The site on this target, a tyrosine-specific protein phosphatase domain-containing protein from Rhodospirillales, posed a mixed chemical problem. A helix presented aspartates close to nonpolar side chains, with a proline-bearing loop nearby. Covering a nonpolar surface releases water favorably, but covering a carboxylate is costly unless the binder replaces its lost hydrogen bonds.

Target sequence: MNESRPSALLHGSKNFRAVLPYQAADGRHLRSNILFRSGELSRLTETDLHVITQLNIKLICDLRTGREQSEFVSRWPEIANTKRLDLPNRDESDAGPHKIFELMKRHPGETGGLLAMDMLYRRKPKAFAKSLQMLFAALLQGDALPLLVHCHAGKDRTGFVVAMLLAAAGISRDDIIDDYIMSAHYFQAEHEAQNLAAWAKRSFGHEMHTDSTRPMVDTKRDYLEASLQEIDRGWGGVQAYLREAVGLTEADQTALQALLLL

Starting nanobody sequence: QVQLVESGGGLVQAGGSLRLSCAASGFGIIIINMHWYRQAPGKEREWVAAIIAASGNAHYADSVKGRFTISRDNAKNTVYLQMNSLKPEDTAVYYCNVRALTEEGRMKKYWGQGTQVTVSS

All structures and outcomes described here came from computation, and none was measured experimentally. Residue numbers run sequentially along each chain, without an antibody numbering scheme. Each step made one or more swaps in the baseline, meaning the best binder design so far.

## Step 1: His35Asn + Ser55Ile + Arg106Tyr

With His35Asn + Ser55Ile + Arg106Tyr in place, predicted binding was much weaker than for the starting design, which remained the baseline. In CDR1, His35 had hydrogen-bonded to target Asp178, whereas asparagine found no lasting partner. Ile55 in CDR2 still touched target His185 but lacked serine's hydrogen bond, and Tyr106 in CDR3 kept target His29 while adding Gln23. Binder Lys109 also lost its salt bridge to target Asp175. The missing polar bonds probably outweighed the added packing, although no swap could be blamed individually.

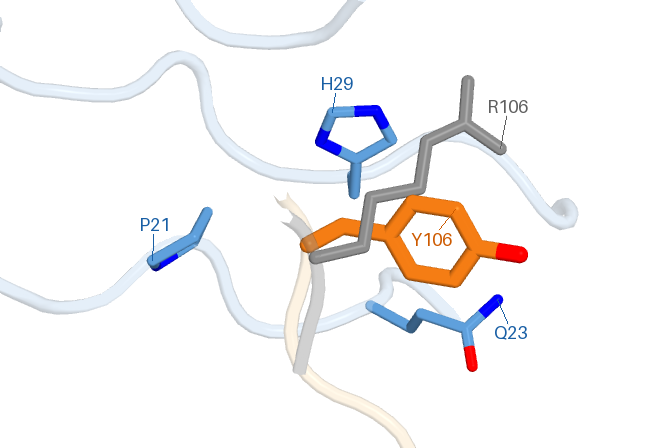
Arg106Tyr is shown with the old side chain in gray, the new one in orange, and target Pro21, Gln23 and His29 in blue. In every panel, a dashed line is a polar contact in that particular model; the discussion ignores those that don't recur across predictions.

## Step 2: Asn33Ile + Arg106Phe

Once Asn33Ile + Arg106Phe was introduced, binding was expected to increase, and this variant became the baseline. Position 33 in CDR1 traded a hydrogen bond to target Asp178 for packing against Asp178, Ile181 and Met182. Phe106 lay against target His29, as arginine had. A nonpolar side chain plausibly suited that stretch of helix better, but the credit belonged to the pair.

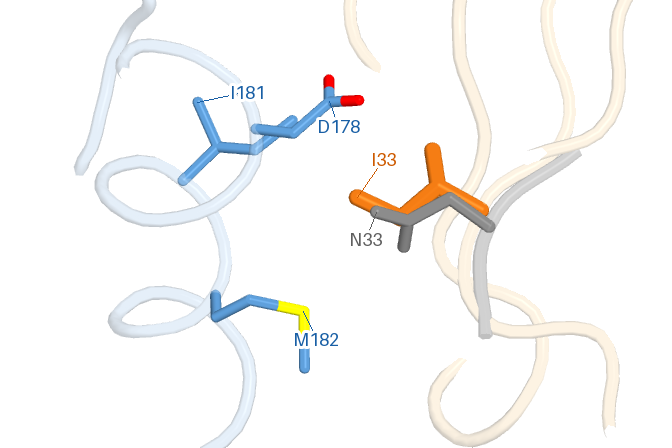
Asn33Ile is shown beside target Asp178, Ile181 and Met182.

## Step 3: Arg99Lys

The Arg99Lys variant was expected to bind more tightly than the baseline, and it was carried forward. Arginine at this CDR3 position had formed salt bridges with target Asp175 and Asp178. Lysine kept these, packed against Asp178 and also reached Asp174, which binder Lys109 now engaged too. Binder Ile33 lost touch with target Met182. Since the charge was unchanged, the compact ammonium group probably fitted among the carboxylates better than the broad guanidinium.

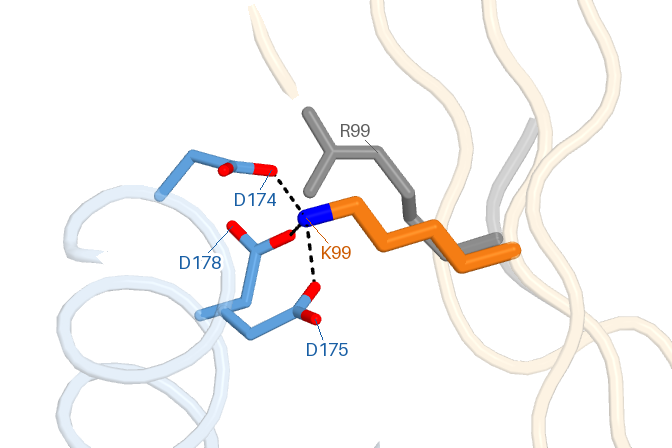
Arg99Lys is shown with target Asp174, Asp175 and Asp178.

## Step 4: Ile30Thr + Phe106Leu

For Ile30Thr + Phe106Leu, modelled binding stayed about the same, and the baseline was kept. Ile30 in CDR1 had only grazed target Glu3 and Ser4, so little was lost when threonine made no stable contact. Leu106 retained target His29 but not Pro21, while binder Met107 gained a backbone hydrogen bond to that histidine. These changes were apparently minor or offset one another.

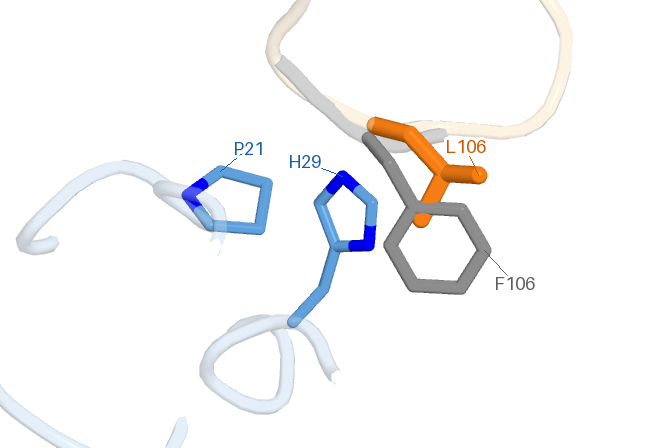
Phe106Leu is shown next to target Pro21 and His29.

## Step 5: Phe106Leu + Lys109Asn

With Phe106Leu + Lys109Asn in place, predicted binding was weaker than for the baseline, and both swaps were dropped. Leu106 behaved as before. Lys109 in CDR3 had hydrogen-bonded to target Ser172 and formed salt bridges with Asp174 and Asp175, but the shorter, neutral asparagine merely brushed Asp175. Binder Lys99 also lost target Asp174. Given step 4, removing the lysine was the likelier cause.

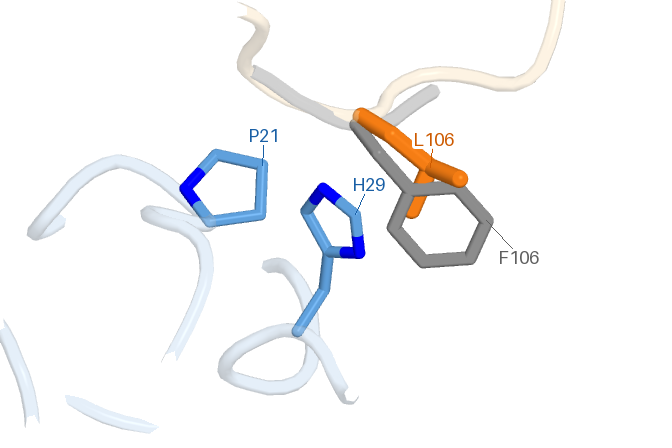
Target Pro21 and His29 are drawn around Phe106Leu.

## Step 6: Ile32Thr + Ala54Phe + Lys109Ser

Once Ile32Thr + Ala54Phe + Lys109Ser was introduced, binding was expected to decrease, so the baseline stood. In CDR1, Thr32 only skimmed target Leu20 and Met182, where isoleucine had packed. Position 54 in CDR2 exchanged a faint contact with target Arg5 for one with His185. Ser109 held none of lysine's partners, and binder Lys99 lost its bridge to target Asp174 and its packing against Asp178. Both looser packing and poorer charge pairing may have contributed.

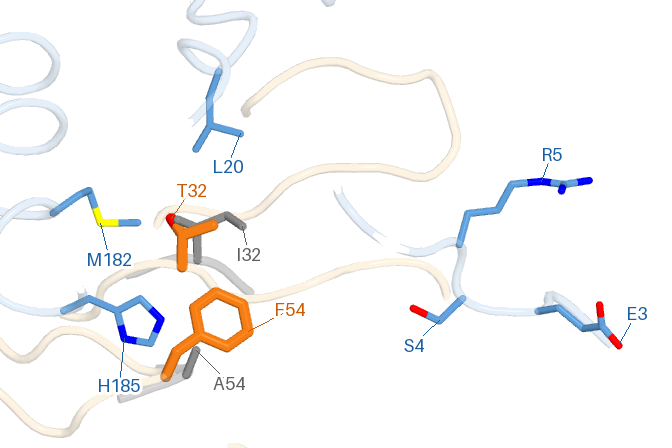
Ile32Thr + Ala54Phe is shown with target residues including Arg5, Leu20, Met182 and His185.

## Step 7: Ile33Ala + Phe106Leu

The Ile33Ala + Phe106Leu variant was expected to bind far more weakly than the baseline and was discarded. Alanine no longer reached target Asp178 or Ile181. Binder Ile32 and Ile52 both lost target Met182, and binder Lys109 lost its bridge to target Asp174. Because Leu106 repeated the contacts tolerated in step 4, the result suggested that the bulk of Ile33 supported the surrounding interface.

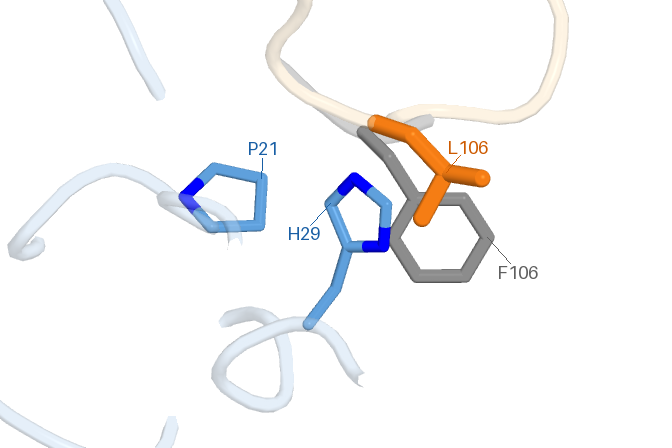
Phe106Leu appears alongside target Pro21 and His29.

## Step 8: Ser55Leu + Lys109Arg

For Ser55Leu + Lys109Arg, computed binding deteriorated sharply, leaving the baseline in place. Ser55 had rested against target His185, whereas leucine only grazed Ala184. Arg109 kept target Ser172 and Asp175, but neither it nor binder Lys99 still bridged to target Asp174. Preserving charge thus did not preserve the network, though the larger side chain at 55 could also have been costly.

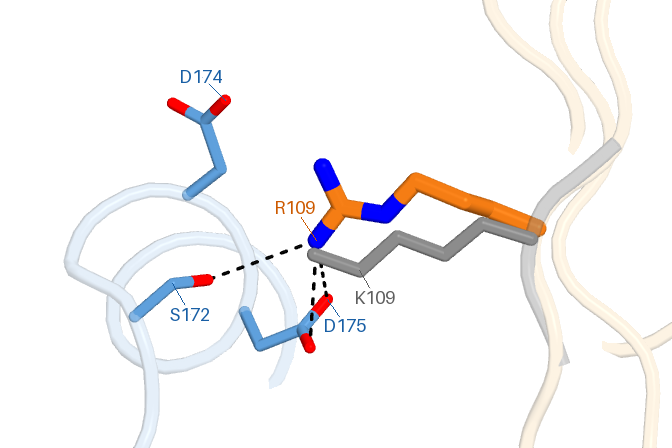
Lys109Arg is shown with target Ser172, Asp174 and Asp175.

## Step 9: Ile32Ser

With Ile32Ser in place, predicted binding was weaker than for the baseline, so isoleucine stayed. The small, polar serine gave up the packing against target Leu20 and Met182. Elsewhere, binder Lys109 lost target Ser172 and Asp175. New contacts, including binder Ile33 with target Met182 and a salt bridge from framework Lys65 to target Asp222, did not compensate. This lone swap pointed to a need for nonpolar bulk at 32.

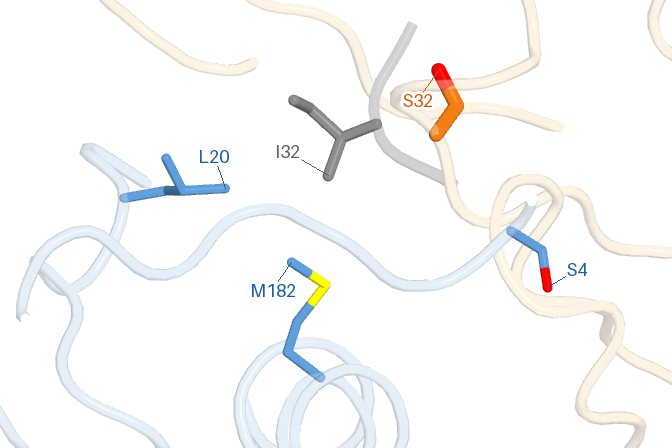
Ile32Ser is shown near target Ser4, Leu20 and Met182.

## Step 10: Met107Leu

Once Met107Leu was introduced, binding was expected to decrease relative to the baseline, and the swap was rejected. This CDR3 residue kept its backbone hydrogen bond to target Pro21 and its contact with Tyr22, but stopped packing against Leu20 and Pro21. Binder Lys99 and Lys109 both lost target Asp174. Methionine's longer, flexible chain probably followed the loop in a way that branched leucine could not.

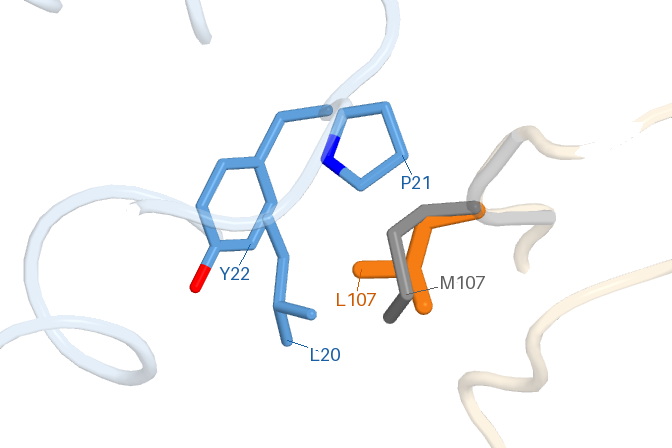
Met107Leu is shown with target Leu20, Pro21 and Tyr22.

## Step 11: Ile32Leu + Ile33Leu + Leu101Phe

The Ile32Leu + Ile33Leu + Leu101Phe variant was expected to bind much more weakly than the baseline and was set aside. Leu32 left target Leu20 and Met182 for Ser4, and Leu33 kept target Asp178 but exchanged Ile181 for Met182. Phe101 in CDR3 met target Pro21, as leucine had. Binder Tyr37 gained a hydrogen bond to target Asp174 while binder Lys109 lost its bridge there, and binder Ile52 picked up target His185. All the swaps stayed hydrophobic, so side-chain shape seemed to matter.

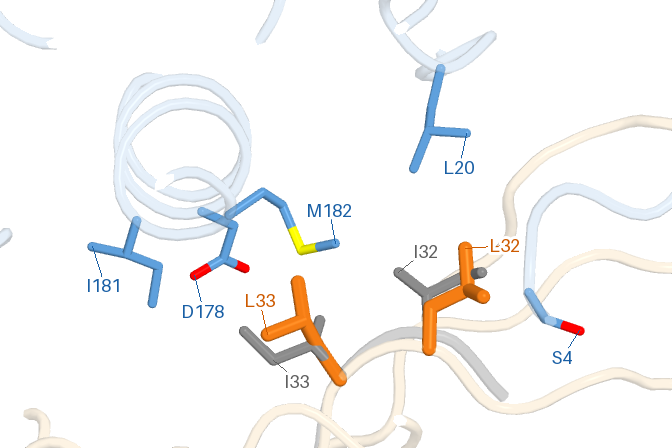
Ile32Leu + Ile33Leu is shown among target Ser4, Leu20, Asp178, Ile181 and Met182.

## Step 12: Ile31Thr

For Ile31Thr, modelled binding was essentially unchanged, and the baseline was retained. Neither side chain made a persistent contact with the target, which probably explained why this CDR1 position tolerated the swap.

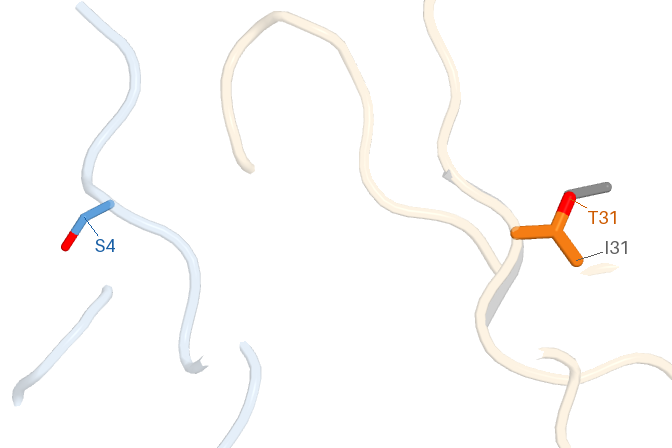
Ile31Thr is shown with target Ser4.

## Step 13: Ile30Glu + Asn57Asp + Glu103Ser

With Ile30Glu + Asn57Asp + Glu103Ser in place, predicted binding was stronger, and the variant became the baseline. Glu30 formed a hydrogen bond to target Asn2. In CDR2, Asn57 had leaned on target Ala184, whereas aspartate packed against His185 and hydrogen-bonded to its backbone. Binder Ser55 lost its contact with that histidine, and position 103 in CDR3 had no steady partner before or after. The new hydrogen bonds offered a plausible explanation, but no swap was tested alone.

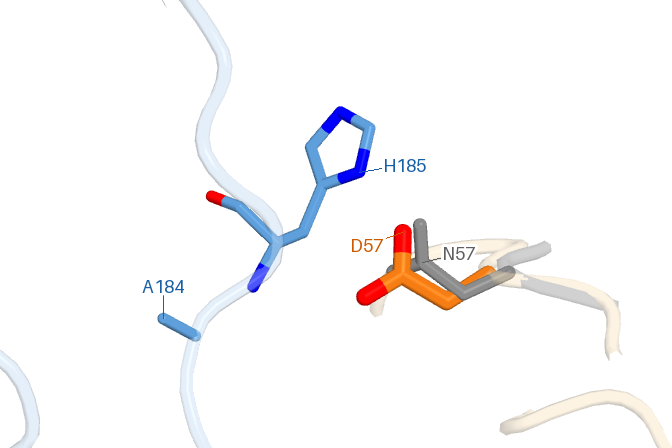
Asn57Asp is shown beside target Ala184 and His185.

## Step 14: Glu30Thr + Lys99Arg + Phe106Leu

Once Glu30Thr + Lys99Arg + Phe106Leu was introduced, binding was expected to fall steeply, and the baseline held. Thr30 lost the hydrogen bond to target Asn2, and Leu106 kept target His29 but lost Pro21 and Gln23. Arg99 still paired with target Asp175 and Asp178, but both it and binder Lys109 lacked the bridge to target Asp174. Step 3 suggested that arginine accounted for part of the decline, and the other swaps may have added to it.

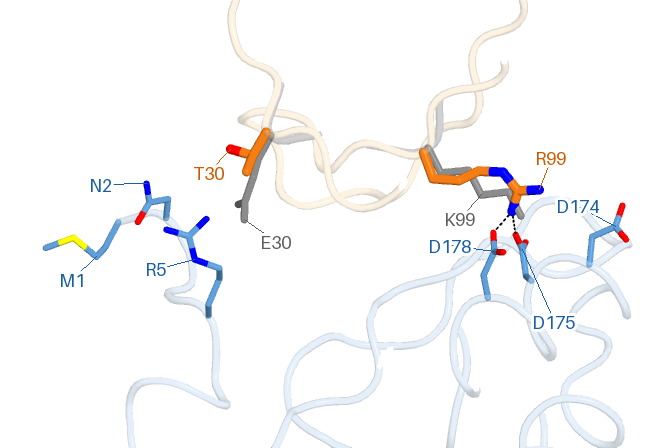
Glu30Thr + Lys99Arg is shown with target residues including Asn2, Asp174, Asp175 and Asp178.

## What the target wanted

The best design overall came from step 13 and carried Ile30Glu + Asn33Ile + Asn57Asp + Arg99Lys + Glu103Ser + Arg106Phe. It was predicted to bind far better than the start, with a confidently modelled interface.

Final sequence: QVQLVESGGGLVQAGGSLRLSCAASGFGIEIIIMHWYRQAPGKEREWVAAIIAASGDAHYADSVKGRFTISRDNAKNTVYLQMNSLKPEDTAVYYCNVKALTSEGFMKKYWGQGTQVTVSS

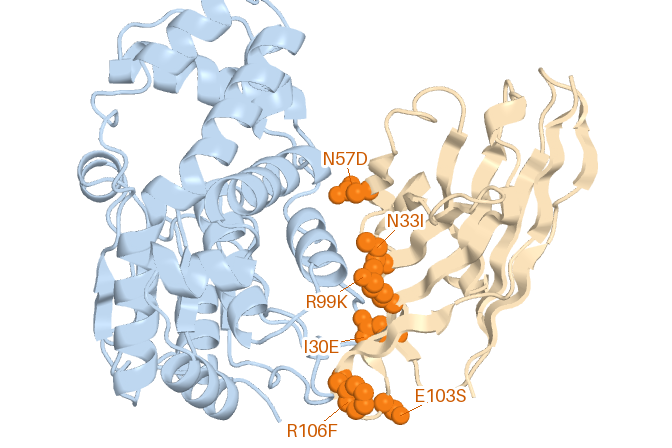
The final complex is shown with the target in pale blue, the binder in pale orange, and side chains that differ from the start as orange spheres.

The predictions favored lysines at binder positions 99 and 109, facing the acidic cluster of target Asp174, Asp175 and Asp178, with hydrogen bonds from binder His35 and Tyr37 alongside. They favored isoleucines at 32 and 33 over target Leu20, Ile181 and Met182, and methionine at 107 along the target loop from Leu20 to Tyr22. Hydrogen-bond acceptors Glu30 and Asp57 in the binder were favored as part of a group, while positions 31 and 106 appeared more tolerant.

The predictions argued against small or polar side chains at 32, alanine at 33, arginine at 99 and leucine at 107. Variants that replaced binder His35 or Lys109, or put a bulky nonpolar residue at 55, also fared poorly, though always with other swaps present. Matching charge or hydrophobicity was not enough in these models, because the site also appeared to select for each side chain's reach and shape.